Student: Which surface does this antibody Fv cover on its target, a putative integron gene cassette protein from bacteria?
The target sequence is MTKLTTRDSNGHDVRIGDSIRVLSLDMDAFDFLQENERNDIESMIDEVFEVEDTYKSGTAKITKSLNRGRGRSETHTITLLPMQFQLVQSTLAGV
The starting binder is VH: QVQLVQSGAEVKKPGSSVKVSCKASGGDDILPQYSWVRQAPGQGLEWMGGINLQMARTNYAQKFQGRVTITADESSAYMELSSLRSEDTAVYYCATWEQSEGKRGTDYWGQGTLVTVSS VL: DIQMTQSPSTLSASVGDRVTITCRASQNVKIKLAWYQQKPGKAPNLLIYKGSKQVTGVPSRFSGSGSGTEFTLTISSLQPDDLATYYCQQLRFYYTFGQGTKVEVK

In silico complex, binder last:
């Protein structure tokens, strides 16, 4: 019955399929990564992503895909806290 | 204000395993990572490992690699230590840092769980 | 793993003394170093993070300095309540602790 909806940094409802902008990341939480992976994660700041999942804890899941050339690609999936993202476009806004 | 509440004390025989739970409550959201730290009687703090919740990735101190398994769900973290020996007798802490202020050392600690390993 | 070496292992000082504890990392940890106070029977408390930043509510007599591989915790005027063991922890890779410094107040 209850939909898995979270809220962004401004308190706006966010759900699966919405577009959000990453406002901030706690980059020290990613210090265990190799430098190139850490840079990939940091590059998500200020970019817009589609919400893949939401959790009752209030977090939202996104993925960045990167083309590394020579047919290689890398993906990075992270879970964001409400204060780390802002709604850009709701799936409920269009028809 | 995050609170971390750990499972109760345990008495174990050598060669067995123990699993300690750590439930987070209060504060704003899911904690970005948990650490597990132990302290043998009269000894110093020893970092065992942790889990980054944003990527669901674990890191283990080399000493415990192969004997420790750390897992988590949305509100709790778990640490399992296998092949127990008497020198594993210690208080086991879960710990995390404050979400709302970004990175600071480990500033929220559970109450500790005494694990006693004896024949 | 990064090894953290504290010195001294124990010290005894009088109320009002300036106390200095050092922590050496086997590798560069940038400023990713925290200091903790632990009183008997209690979980540790964070005092200093990022090498020098004081946690809100921690008495101003506690200060931290250093970067890279060498760090210092200073208690400018030791008080009876400062009887405790102090630990450094690096937070760059695998988050190892120093072995601790027990501070006794005369």
């Amino acid at each position: 019955m209850t939909k898995l909806t979270t809220r962004d940094s401004n308190g706006h409802d966010v759900r699966i399929g919405d577009s959000i902008r990453v406002l901030s990341l706690d980059m020290d939480a990613f210090d265990f990564l190799q430098e190139n992976e850490r840079n990939d994660i940091e590059s998500m700041i200020d970019e817009v992503f589609e919400v893949e999942d939401t959790y009752k804890s209030g977090t939202a899941k996104i993925t960045k895909s990167l083309n590394r050339g020579r047919g290689r690609s890398e993906t990075h999936t992270i879970t964001l806290l409400p204060m780390q993202f802002q709604l850009v476009q709701s799936t409920l806004a269009g028809v | 204000q995050v609170q971390l509440v750990q499972s109760g004390a345990e008495v174990k025989k050598p060669g067995s395993s123990v699993k300690v739970s750590c439930k987070a409550s209060g504060g704003d959201d899911i904690l970005p990572q948990y650490s597990w730290v132990r302290q043998a009687p009269g000894q110093g703090l020893e970092w065992m490992g942790g889990i980054n919740l944003q990527m669901a990735r674990t890191n283990y101190a080399q000493k415990f690699q192969g004997r420790v398994t750390i897992t988590a769900d949305e509100s709790s973290a778990y640490m399992e230590l296998s092949s127990l020996r008497s020198e594993d007798t210690a208080v086991y802490y879960c710990a995390t840092w404050e979400q709302s202020e970004g990175k600071r050392g480990t500033d929220y600690w559970g109450q500790g769980t005494l694990v006693t390993v004896s024949s | 793993d990064i090894q953290m070496t504290q010195s001294p292992s124990t010290l005894s000082a009088s109320v009002g003394d300036r106390v200095t504890i050092t922590c050496r990392a086997s590798q560069n940890v940038k400023i990713k170093l925290a200091w903790y106070q632990q009183k008997p029977g209690k979980a540790p408390n964070l005092l200093i993070y990022k090498g020098s930043k004081q946690v809100t509510g921690v008495p101003s007599r506690f200060s931290g300095s250093g970067s890279g591989t060498e760090f210092t915790l200073t208690i400018s005027s030791l008080q009876p309540d400062d009887l405790a063991t102090y630990y450094c922890q690096q937070l760059r890779f695998y988050y190892t602790f120093g072995q601790g410094t027990k501070v006794e107040v005369k």

Tutor: It covers a short helix and loop from D28 to L33, along with the neighboring strand around I78 and T79. Target residues carry no prefix, while H: and L: mark the binder's heavy and light chains, each numbered sequentially. All structures and outcomes here come from computation, not measurement.

Student: What happens in the opening round, with H:I30E + H:R57H?

Tutor: The pair is computed to be unfavorable against the start, which remains our reference, the best design so far. There, H:I30 rests against S57 and T59, and H:R57 against F32. The variant has no reliable pose, so its contacts cannot tell us which substitution is responsible.

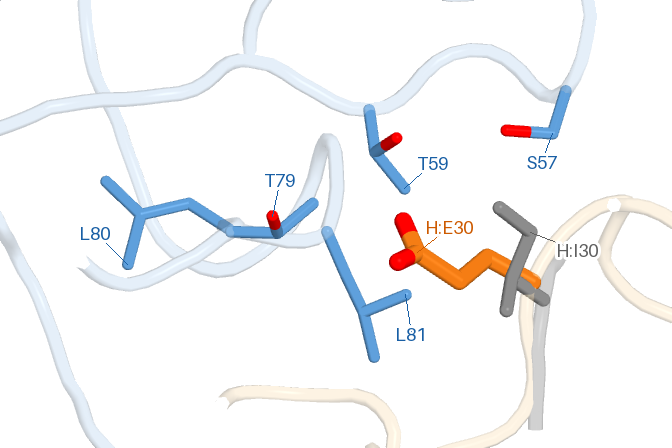
H:I30E overlaid on the reference pose near S57, T59 and L81, with the old side chain gray, the new one orange and target residues blue. Only one of the repeated predictions is pictured each time, with dashes for its possible hydrogen bonds; some don't hold up in repeat predictions, and the text doesn't count them.

Student: What about L:R92K, in CDR-L3?

Tutor: It comes out neutral and is not kept. Arginine only grazes D31 and F32, and lysine grazes D31 alone. Keeping the positive charge at such a marginal contact probably changes little.

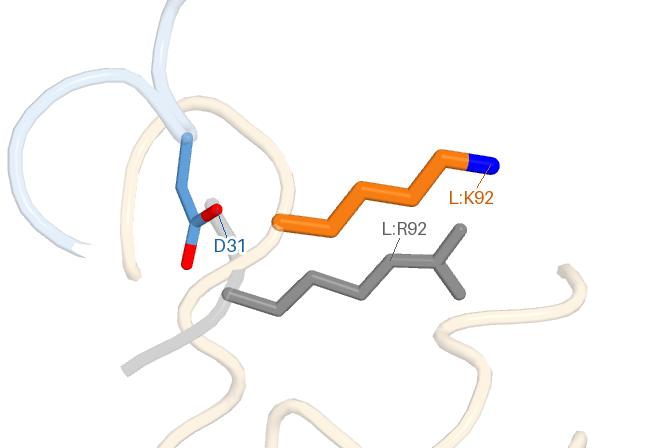
L:R92K beside target D31.

Student: And H:M55L + H:R57Y, both in CDR-H2?

Tutor: That is computed to be strongly unfavorable. In the reference, H:M55 lies against the hydrophobic F30, L33 and I78, while H:R57 meets F32. Branched leucine and bulky tyrosine may fit less easily than these flexible side chains, but without a dependable pose that is conjecture.

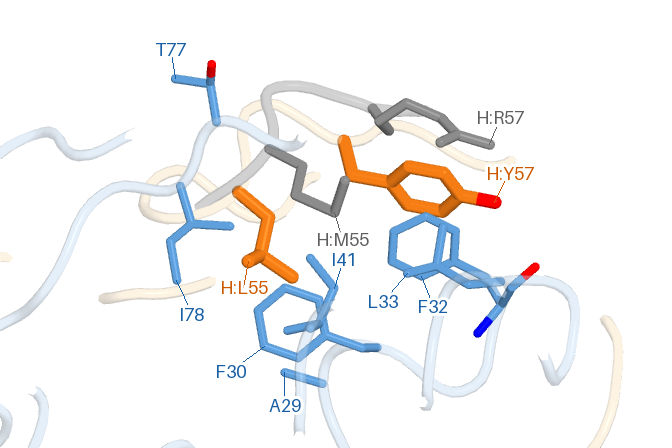
H:M55L + H:R57Y overlaid on the reference pose, with target F30, F32, L33 and I78.

Student: How does H:Q54H fare?

Tutor: It is computed to be unfavorable, so glutamine stays. H:Q54 touches F30, pairs backbone to backbone with T79, and also hydrogen-bonds to the T79 backbone and to Q84. A rigid histidine ring may be unable to reproduce the amide's bonds, though the variant's placement is too uncertain to show this.

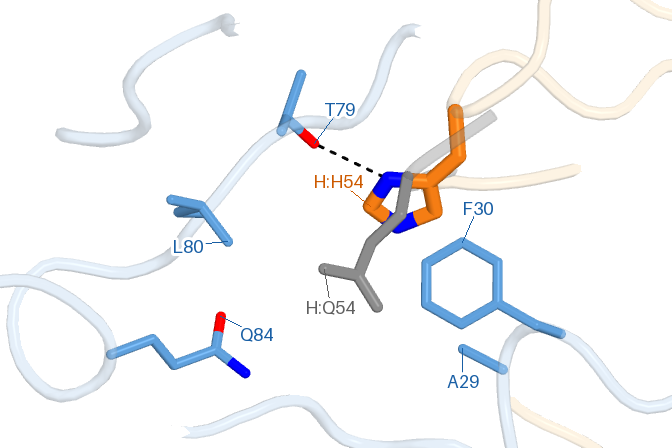
H:Q54H with target F30, T79 and Q84.

Student: What does H:W97R do in CDR-H3?

Tutor: This substitution is computed to be favorable, and it enters the reference. Tryptophan leans on A29, whereas arginine finds no consistent partner on the target in this model. The contacts therefore leave the gain unexplained.

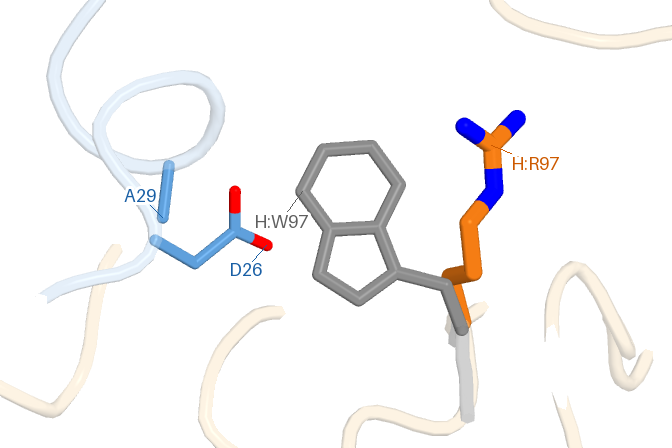
H:W97R near target D26 and A29.

Student: And the round with L:F93G + L:Y94A?

Tutor: The prediction is essentially unchanged, and the pair is set aside. Neither position holds a lasting contact with the target before or after, which may be why removing both aromatic rings costs so little.

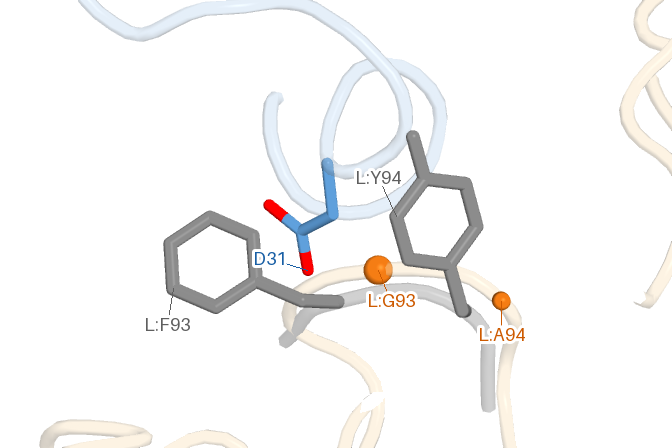
L:F93G + L:Y94A near target D31.

Student: What comes of H:N52V?

Tutor: Valine is computed to be favorable and is carried forward. Asparagine hydrogen-bonds to the A29 backbone and touches F32, while valine nestles among F30, F32 and L33. H:Q33 takes over the bond to A29, and both it and framework residue H:W47 now meet F32.

Some packing disappears, namely H:I30 with S57, H:Q54 with F30 and H:M55 with L33. The benefit plausibly comes from the whole rearrangement, which surrounds F32 while keeping the A29 backbone bonded.

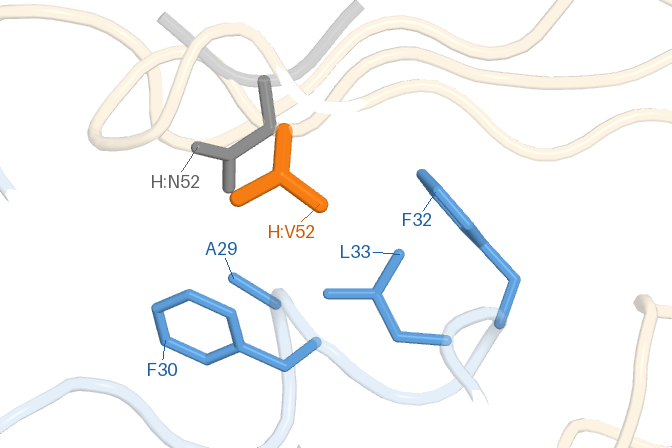
H:N52V with target A29, F30, F32 and L33.

Student: How about H:M55T + L:F93G?

Tutor: Together they are computed to be favorable, giving a new reference. H:M55 by now reaches F30, I41, H76 and I78, and the smaller threonine retains F30 and I78. L:F93 only brushes E35 and R38, but glycine forms a backbone-to-backbone hydrogen bond with D31. Elsewhere, L:K32 settles against D31, and H:R57 loses a hydrogen bond to target H76.

Smaller side chains may let the backbones approach, although neither substitution can be credited alone.

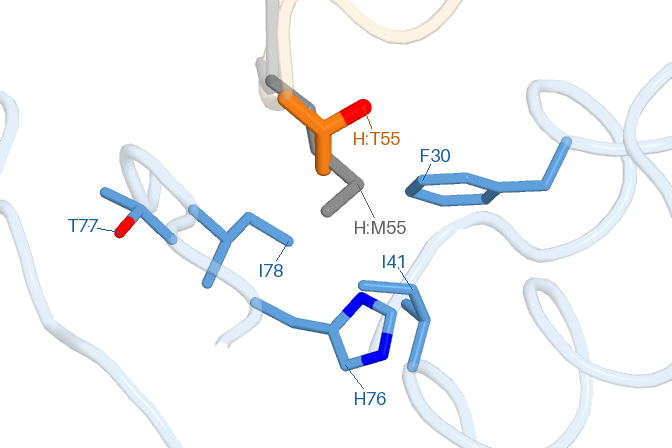
H:M55T with target F30, I41, H76 and I78.

Student: What is the result for H:P32V, in CDR-H1?

Tutor: It is computed to be neutral, so proline remains. Valine turns a glancing touch on A29 into proper packing, but that small patch apparently adds too little to matter.

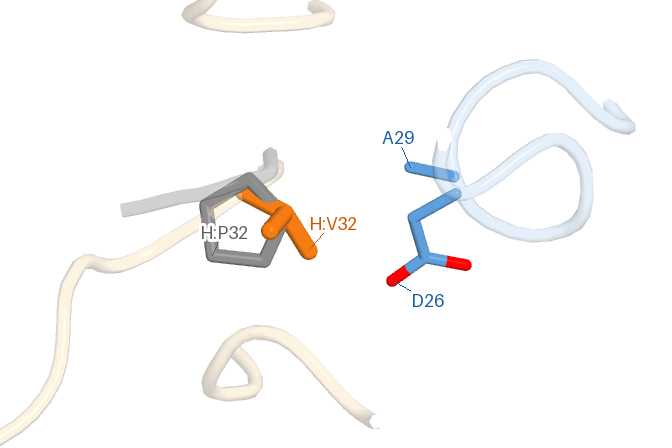
H:P32V near target D26 and A29.

Student: And H:R57M + L:Y94A?

Tutor: This pair is computed to be favorable, and both join the reference. H:R57 lies along L33 and E37, forming a salt bridge with the latter. Methionine gives up the bridge but keeps the packing and extends it to I41. L:Y94 merely skims Q34, whereas alanine bonds its backbone to that of F32.

The charged contacts shift too. L:R92 gains a salt bridge with E35, those from H:R97 to D26 and L:K32 to D28 are lost, and L:K32 comes near the similarly charged R38. The added nonpolar contact and backbone bond may outweigh the losses, but their shares cannot be separated.

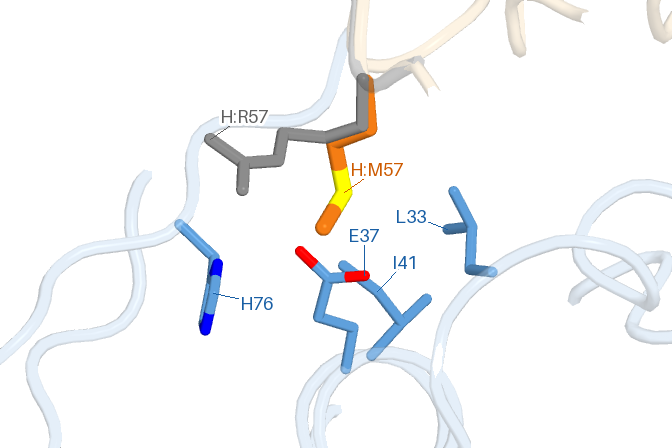
H:R57M with target L33, E37 and I41.

Student: Where does H:M57Y + L:G93I lead?

Tutor: The combination is computed to be unfavorable and is dropped. Tyrosine keeps L33 and I41 but trades E37 for packing and a hydrogen bond with target H76. Isoleucine loses glycine's backbone bond to D31 and only grazes D31, F32 and R38. The bridge from L:R92 to E35 also goes, as does the close approach of L:K32 to R38. A poorer fit of CDR-L3 could be the cause, though tyrosine may contribute.

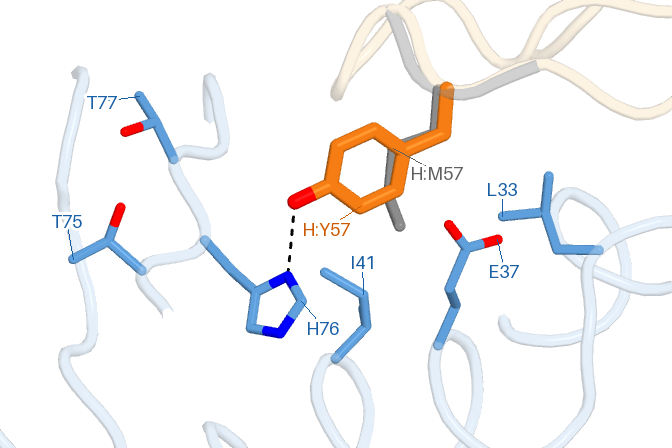
H:M57Y with target L33, E37, I41 and H76.

Student: What about the round with H:T55D + H:N59T?

Tutor: Against the reference, it is computed to be unfavorable. H:D55 keeps F30 but loses I78. H:T59 preserves asparagine's packing on F32 and its bond to that backbone, but lets go of L33. H:M57 also loses I41, and new contacts with A29 and the D28 backbone do not appear to compensate. Thinner hydrophobic coverage is a likely reason, perhaps along with the cost of placing a carboxylate beside F30.

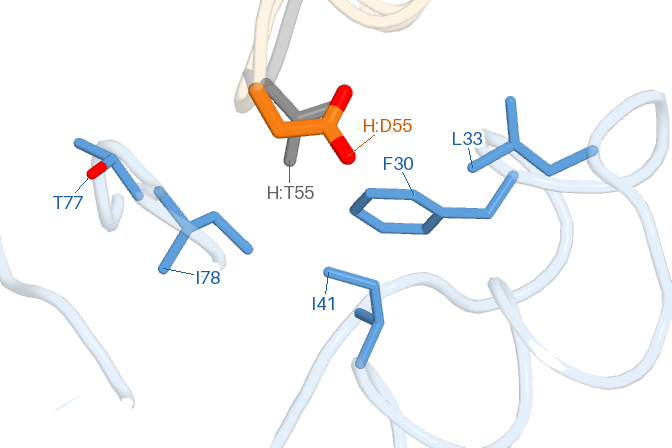
H:T55D with target F30, L33, I41 and I78.

Student: How does L:L91Y compare?

Tutor: It makes no appreciable computed difference, so leucine stays. Tyrosine rests against D31, which leucine hardly reaches, but L:K32 loses its own packing there. H:R97 gains a salt bridge to D26 while L:K50 loses one to D28. H:Q99 meets L81, and L:R92 moves near the positive R38. These changes seem to cancel.

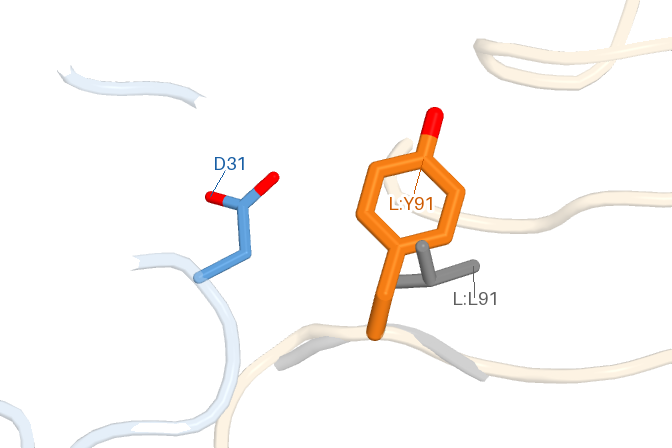
L:L91Y beside target D31.

Student: What if H:V52N restores the original asparagine?

Tutor: The reversal is computed to be neutral, and the reference keeps valine. Asparagine loses L33, holds F30 and F32, and takes the A29 backbone bond back from H:Q33, which now packs against A29 along with H:P32. Valine's earlier advantage thus seems to depend on the surrounding residues.

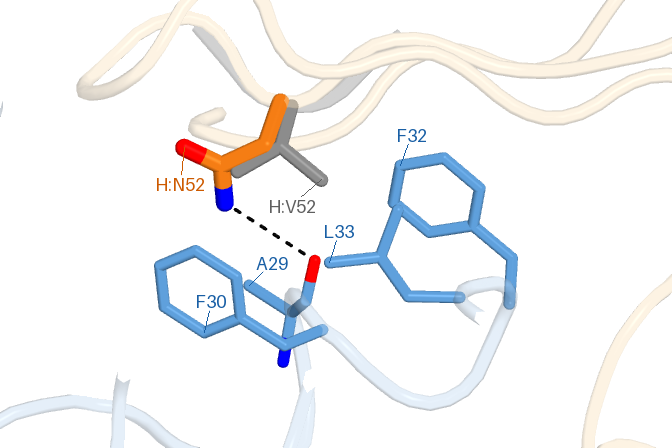
H:V52N with target A29, F30, F32 and L33.

Student: And H:I30F + L:G93H?

Tutor: The prediction is about level, so neither is adopted. Phenylalanine packs against L81, where isoleucine only skims T59 and L81. Histidine replaces glycine's backbone bond to D31 with faint contacts along D31, F32, L33, E35 and R38. L:K32 regains its salt bridge to D28 as L:R92 loses E35. Gains may be masking losses, but the bond to D31 is evidently not indispensable.

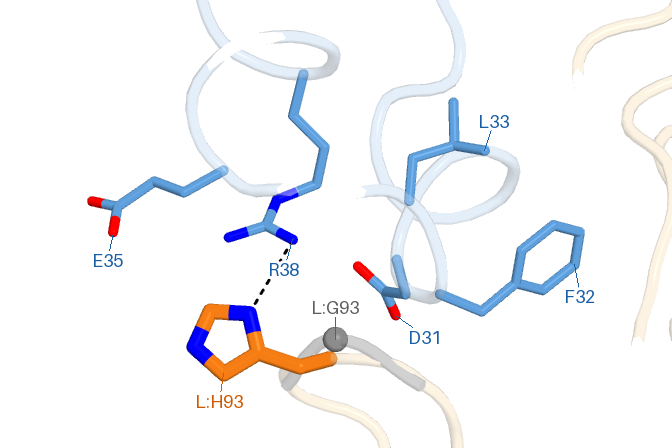
L:G93H with target D31, F32, L33, E35 and R38.

Student: Which design is best overall?

Tutor: It is the one carrying H:N52V + H:M55T + H:R57M + H:W97R + L:F93G + L:Y94A. It is computed to be far more favorable than the start, and its interface is predicted with confidence.
Its sequence is VH: QVQLVQSGAEVKKPGSSVKVSCKASGGDDILPQYSWVRQAPGQGLEWMGGIVLQTAMTNYAQKFQGRVTITADESSAYMELSSLRSEDTAVYYCATREQSEGKRGTDYWGQGTLVTVSS VL: DIQMTQSPSTLSASVGDRVTITCRASQNVKIKLAWYQQKPGKAPNLLIYKGSKQVTGVPSRFSGSGSGTEFTLTISSLQPDDLATYYCQQLRGAYTFGQGTKVEVK

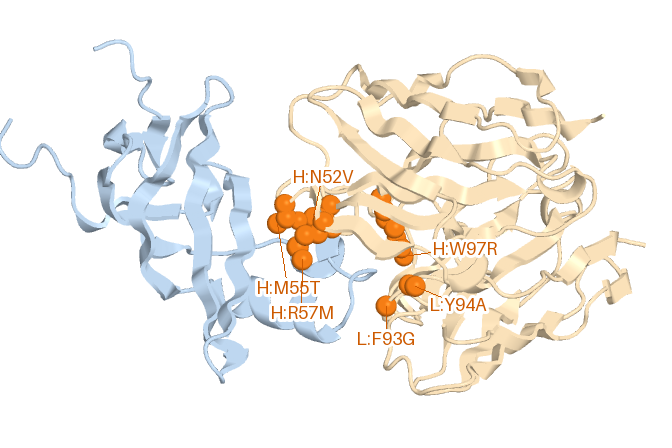
The final complex, with the target pale blue, the binder pale orange and side chains that differ from the start as orange spheres.

Student: So what does this target want from a binder?

Tutor: The predictions favor covering its hydrophobic patch of F30, F32, L33, I41 and I78 with modestly sized, uncharged CDR-H2 side chains. That means compact H:T55, flexible H:M57, and H:V52, where asparagine does about as well in the final setting. Aromatic H:W47 and L:Y95 help enclose F32. The amides H:Q33, H:Q54 and H:N59 bond to the target backbone at A29, T79 and F32, respectively.

In the light chain, small L:G93 and L:A94 pair with the backbone of D31 and F32, although each improves the prediction only in company with a heavy-chain substitution. Positive L:K30, L:K32, L:K50 and L:R92 meet the acidic D28, D31 and E35. H:R97 is favored over tryptophan for no clear structural reason.

The predictions argue against histidine in place of H:Q54. More tentatively, since the evidence comes from paired substitutions, they discourage leucine or aspartate in place of H:T55, rings in place of H:M57, and changes that give up packing on L33, I41 and I78 together.